A protease cleft poses a mixed chemical problem: a partner must satisfy exposed backbone hydrogen-bonding groups, cover hydrophobic patches and accommodate both acidic and basic side chains. Here the target is a conjectural protease from Pyrobaculum, possibly one domain of it, and the partner is a 94-residue minibinder.

Target: MPKPGLARLGAISALVLAAAAYGLSLTDRWNDLAGGVQIEVGYDQTPDRYFTVGYCSLGVAVYWYESGSRVFGYLTAGHCTNSQYQDAVYQPYRNLNVGDNNYIGTVIRDSYYSGTTPVIDAALIKIEASSRTVRPWIATSAVGFQTDALVNWYYTIVNAPQDPGGSRYSKLGYRCGYDWGLKIDKVTYVIDENGIIALVYRLIKDGGGRINACQGDSGGPVFYMWSQRIDSMVVYYANVLGLIKGVNDVSNPTAIYVTPIDEALNRLQVYLYTL

Starting design: MPRFRRRKGKGNSAWMLQDDEELDIEDLIEALKRQLAGLKREKREIEREARRARGRDREELEEELAEVEKSIEDAAEFLEEVEAEAAAERRRRR

All structures and binding outcomes here are predicted rather than measured.

Binder residues 14 to 23 run through the cleft as a loop, and two helices rest alongside. Each candidate modifies the best design so far, called the parent. Replacements are always in the binder, while three-letter names denote target residues unless marked otherwise.

## Candidate 1

The replacements are arginine 6 to lysine, glutamate 22 to lysine and leucine 23 to methionine. The arginine has no lasting contact, the glutamate forms salt bridges with Lys186 and Arg202, and the leucine lies against Ile191 and Ile197.

Computed binding goes down sharply, and the binder cannot be placed reliably. Putting lysine beside two positive charges is a likely cause, though its effect is not isolated.

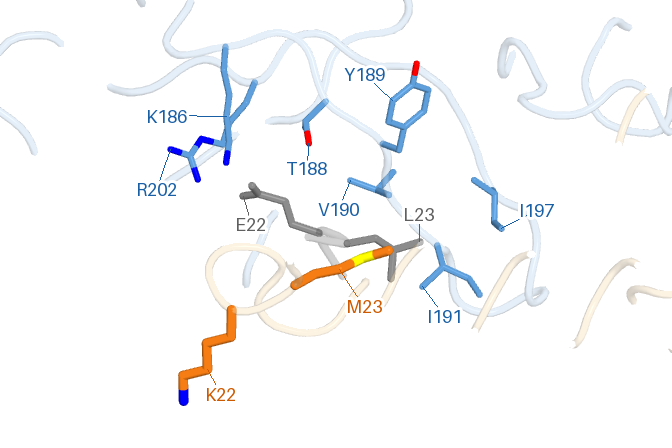
Glutamate 22 to lysine and leucine 23 to methionine, overlaid on the parent's pose near Lys186, Arg202 and Ile191, with old side chains gray, new ones orange and target residues blue. Dashes in these pictures mark polar contacts in a single prediction; only those that persist from model to model count as bonds in the text.

## Candidate 2

Leucine 28 to asparagine and glutamine 35 to methionine alter the first helix. The leucine covers Tyr189 and Ile197, and the glutamine hydrogen-bonds to Thr117.

The pair is predicted to destabilize the complex greatly, leaving its arrangement uncertain. Each replacement plausibly mismatches its surroundings: a polar amide meets a hydrophobic patch, and a nonpolar chain replaces a hydrogen-bonding group.

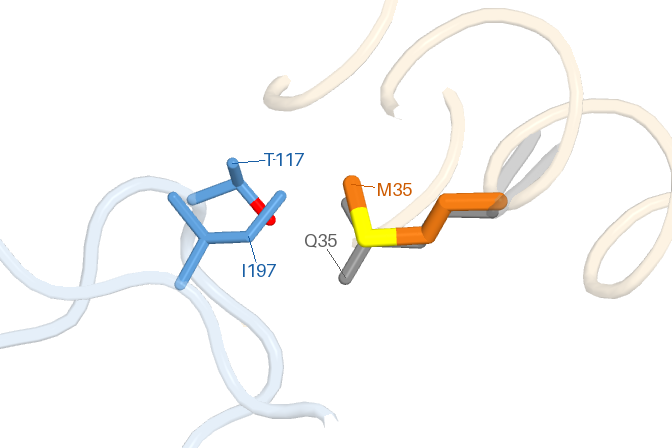
Glutamine 35 to methionine, overlaid on the parent's pose beside Thr117 and Ile197.

## Candidate 3

This candidate combines leucine 17 to phenylalanine, aspartate 20 to asparagine and leucine 28 to threonine. Leucine 17 nestles among Ala213, Cys214, Gln215, Gly246 and Val247, the aspartate pairs with Lys245, and leucine 28 meets Tyr189 and Ile197.

It comes out far behind in the prediction, without a dependable structure. Crowding at 17, a lost charge at 20 or less hydrophobic surface at 28 could each contribute.

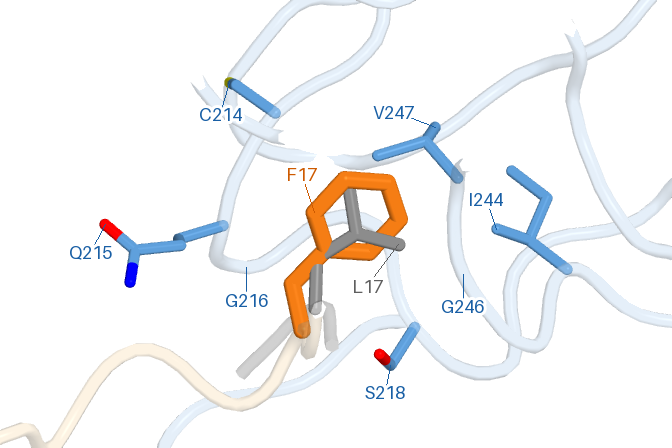
Leucine 17 to phenylalanine among Cys214, Gln215, Gly246 and Val247.

## Candidate 4

Phenylalanine 4 to threonine and lysine 10 to threonine change loop residues with no persistent target contact.

Computed binding is essentially unchanged, so the starting design remains the parent. Neither threonine engages the target, which probably explains the tolerance.

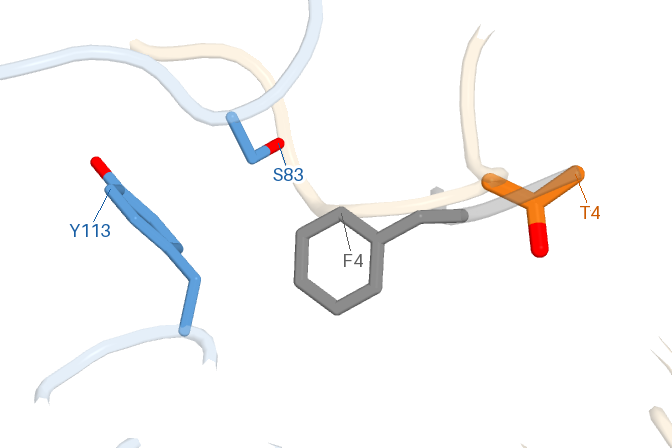
Phenylalanine 4 to threonine, with Ser83 and Tyr113.

## Candidate 5

Arginine 6 to glutamine accompanies leucine 23 to phenylalanine. Only the leucine is engaged, pairing its backbone with Tyr189 and touching Ile191 and Ile197.

These replacements are predicted to impair binding severely, and no clear placement emerges. Both methionine and phenylalanine at 23 have now accompanied large losses, suggesting that leucine's shape matters, although position 6 also changes each time.

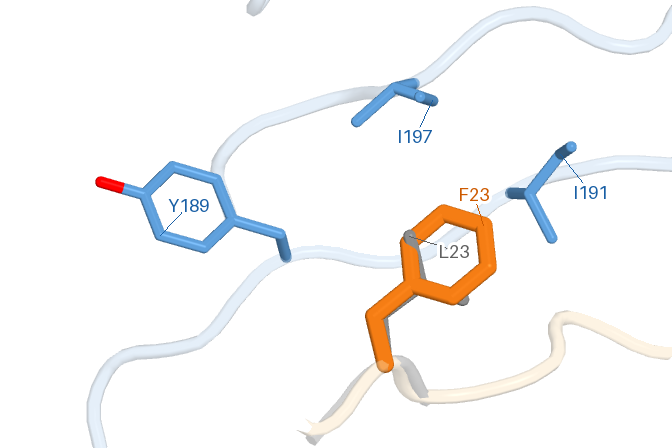
Leucine 23 to phenylalanine beside Tyr189, Ile191 and Ile197.

## Candidate 6

Next come arginine 6 to histidine, arginine 7 to phenylalanine and phenylalanine 78 to threonine. Arginine 6 is free, arginine 7 grazes Asn194, and phenylalanine 78, on the second helix, rests against Thr117, Pro118 and Tyr189.

Computed binding goes down, and the binder's position becomes uncertain. Removing the ring at 78 is the likeliest cause, since threonine cannot cover the same surface.

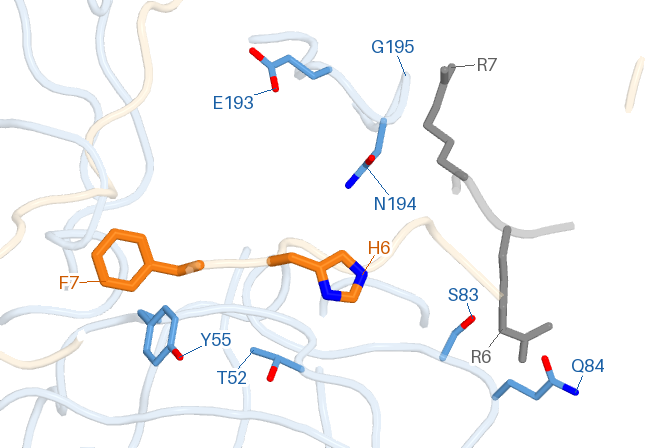
Arginine 6 to histidine and arginine 7 to phenylalanine, overlaid on the parent's pose near Gln84 and Asn194.

## Candidate 7

Proline 2 to arginine is paired with tryptophan 15 to tyrosine. The proline has no stable partner, while the tryptophan contacts Tyr55, Arg175 and Gln215.

The candidate comes out ahead in the prediction and becomes the parent. The tyrosine keeps those contacts and adds Tyr174, whereas the arginine makes no lasting contact. The smaller, hydroxyl-bearing ring may suit this partly polar surface better, but the two effects are not separated.

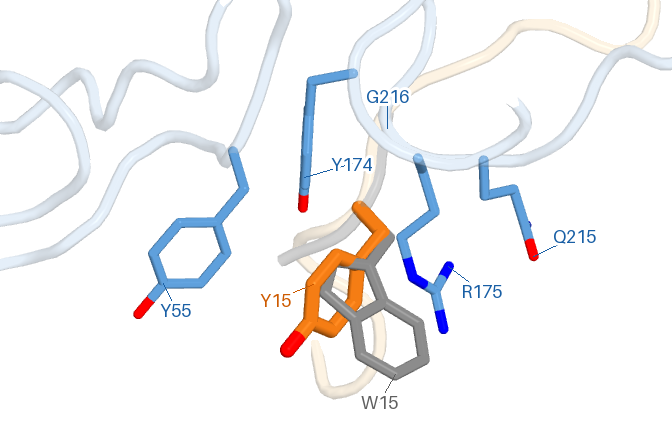
Tryptophan 15 to tyrosine among Tyr55, Tyr174, Arg175 and Gln215.

## Candidate 8

The replacements are arginine 5 to phenylalanine, aspartate 19 to glutamine and serine 71 to alanine. The arginine is unengaged, the aspartate touches Val250 near the acidic Glu193 and Asp249, and the serine, on the second helix, hydrogen-bonds to the Gly115 backbone.

Together they are predicted to improve binding, and all are carried forward. The phenylalanine pairs its backbone with Tyr113 and contacts Tyr113, Val119 and Ile196. The glutamine lies along Asn248, Asp249 and Val250, its backbone bonding to Glu193, while the alanine only brushes Gly115. Relieved charge repulsion and new hydrophobic contact probably outweigh the lost serine bond.

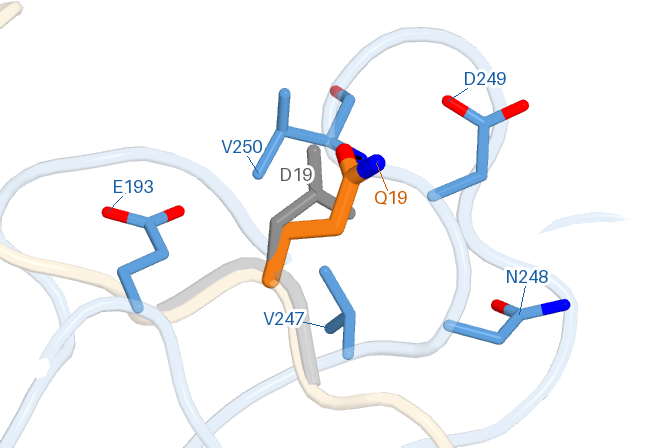
Aspartate 19 to glutamine near Glu193, Asp249 and Val250.

## Candidate 9

Lysine 8 to arginine joins glutamine 18 to asparagine and leucine 32 to proline. The lysine contacts Asn194, the glutamine lies against His79 and Asp192, and the leucine meets Thr117 and Ile197.

Computed binding goes down steeply, with no trustworthy bound structure. Proline lacks the backbone amide hydrogen that a helix uses, so it may disrupt the first helix. The shorter side chain at 18 may also miss its partners.

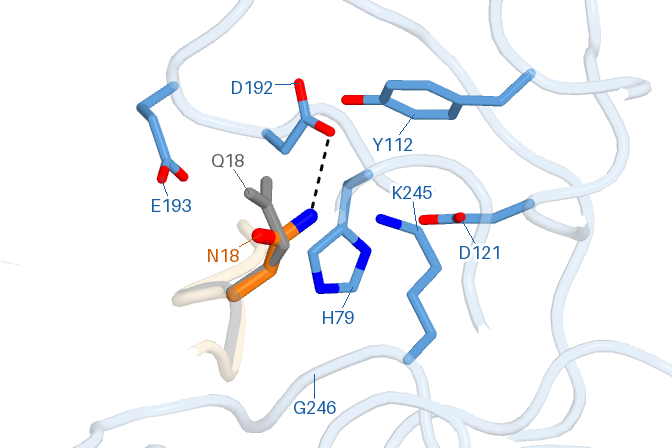
Glutamine 18 to asparagine near His79, Tyr112, Asp192 and Lys245.

## Candidate 10

This candidate carries methionine 1 to lysine, glutamate 21 to lysine and aspartate 74 to serine. The methionine skims Ser114, the glutamate pairs its backbone with Ile191, and the aspartate, on the second helix, touches Thr116.

The set is predicted to stabilize the complex and gives the new parent. Lysine 1 is free, lysine 21 keeps the backbone pairing, and the serine hydrogen-bonds to the Thr117 backbone. That bond may help, but contacts explain the gain only partly, since others are lost, including those between binder Arg3 and target Ser83.

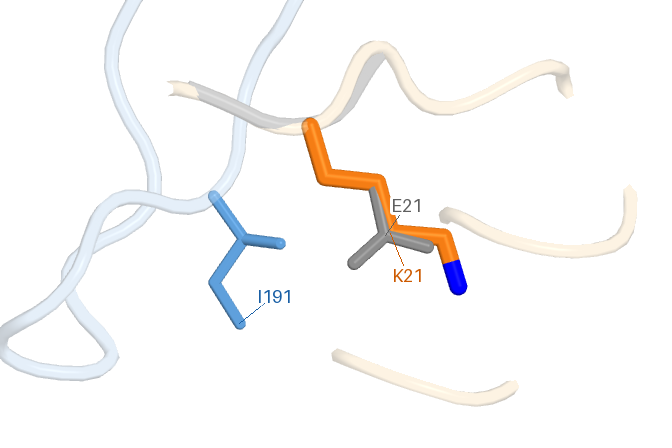
Glutamate 21 to lysine beside Ile191.

## Candidate 11

Arginine 6 to alanine comes with aspartate 20 to valine. The arginine just reaches Gln84. The aspartate contacts Val190 and Tyr257 and forms a salt bridge with Lys245, but sits close to Asp192.

Computed binding holds level, and the parent is kept. The valine retains the packing and a backbone bond to Val247. The alanine meets Ile196, while binder Phe5 loses contact with Ile196 and Tyr113. Relief from Asp192's like charge may offset the missing salt bridge.

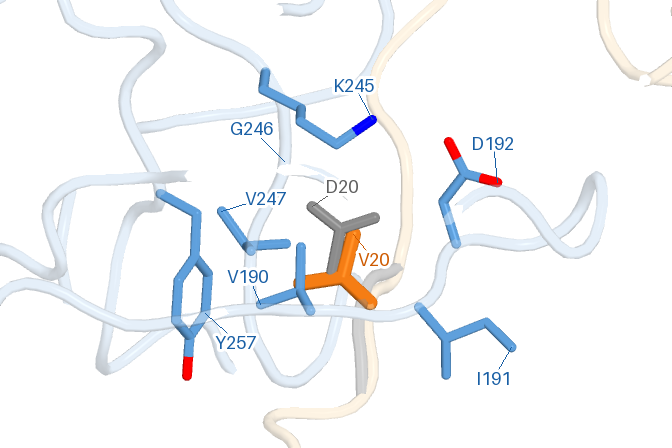
Aspartate 20 to valine among Val190, Asp192, Lys245 and Tyr257.

## Candidate 12

Here the replacements are glutamine 19 to serine, serine 74 to alanine and alanine 75 to valine. The glutamine contacts Glu193, Asp249 and Val250, the serine bonds to Thr117, and alanine 75 grazes that threonine.

The candidate falls far behind in the prediction. Serine 19 keeps only a hydrogen bond to Val250, alanine 74 disengages, and the valine still just brushes Thr117. Binder Gln18 trades its His79 hydrogen bond for contact with Glu193, and binder Phe5 loses packing. Several weakened attachments probably add up.

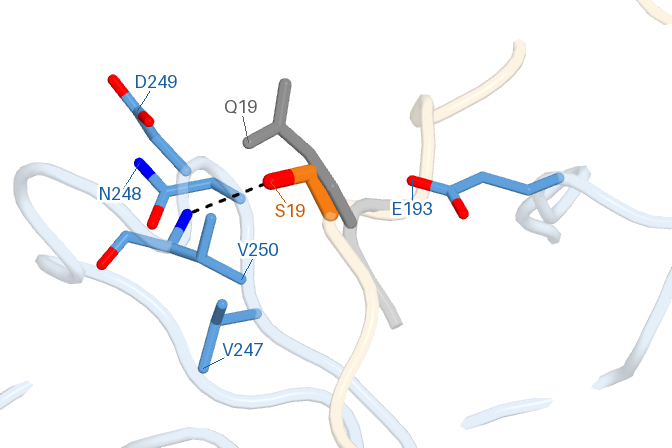
Glutamine 19 to serine near Glu193, Asp249 and Val250.

## Candidate 13

Arginine 2 to alanine and alanine 14 to proline accompany aspartate 20 to valine. In this parent, the arginine forms a salt bridge with Asp110 and contacts Tyr113, the alanine pairs its backbone with Tyr55, and the aspartate bridges to Lys245.

The prediction is about even, and the parent stays. Position 2 lets go, while the proline and valine preserve their backbone bonds and packing. Neither salt bridge appears essential.

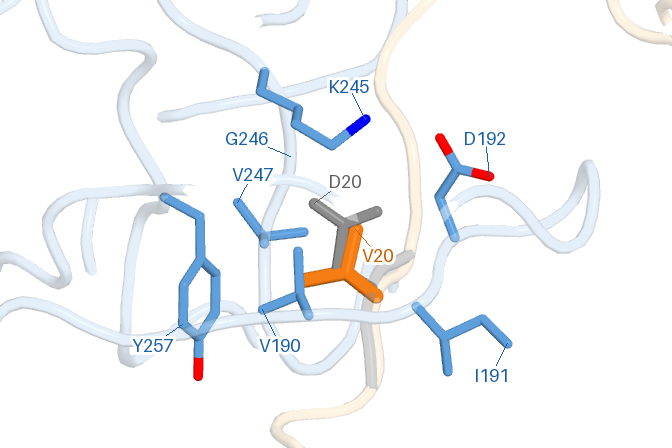
Aspartate 20 to valine beside Asp192, Lys245 and Val247.

## Candidate 14

Arginine 2 to alanine is now combined with methionine 16 to arginine and serine 74 to aspartate. Arginine 2 contacts Asp110 and Tyr113, the methionine sits among Gly54, Cys56, His79 and Cys80, and the serine bonds to Thr117.

The combination is predicted to impair binding. Alanine 2 is free, arginine 16 keeps the backbone bonds and reaches the Val53 backbone, and the aspartate bonds to Thr116. Because alanine 2 is tolerated in candidate 13, likelier causes are charge in the largely nonpolar pocket at 16 and the lost Thr117 bond.

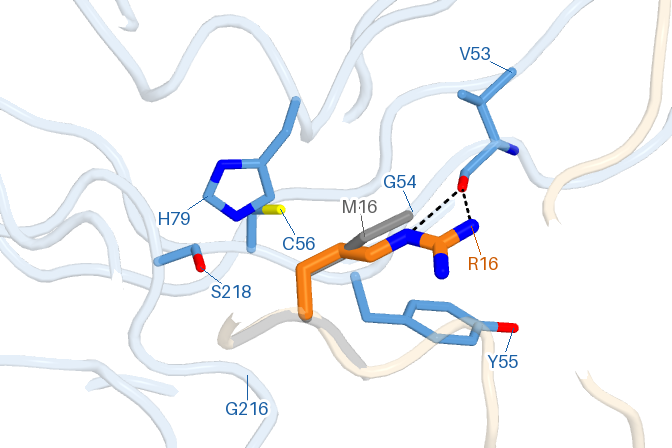
Methionine 16 to arginine among Val53, Cys56 and His79.

## The resulting design

Candidate 10 is the overall best, far ahead of the start in the prediction. It carries the replacements from candidates 7, 8 and 10.

Final design: KRRFFRRKGKGNSAYMLQQDKELDIEDLIEALKRQLAGLKREKREIEREARRARGRDREELEEELAEVEKAIESAAEFLEEVEAEAAAERRRRR

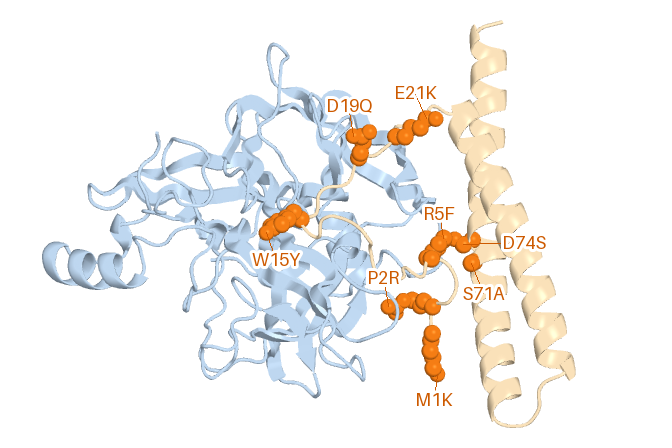
The final complex, with the target pale blue, the binder pale orange and side chains that differ from the start as orange spheres.

The predictions favor a binder whose residues 14 to 23 pair their backbone with the cleft. Along that loop they favor tyrosine at 15, methionine and leucine in the pockets at 16 and 17, glutamine at 18, neutral glutamine beside the target's acids at 19, glutamate facing its basic pair at 22, and leucine at 23. Support appears to come from hydrophobic side chains at 5, 28, 32 and 78, and from hydrogen bonds to Thr117 by glutamine 35 and serine 74. Positions 2, 4, 10, 14 and 20 tolerate the alternatives in the candidates that hold level.

Because replacements come in groups, these preferences remain inferences. The predictions argue against positive charge at 16 or 22, bulky rings at 17 or 23, shorter side chains at 18 or 19, small polar residues at 28 or 78, and proline within the first helix.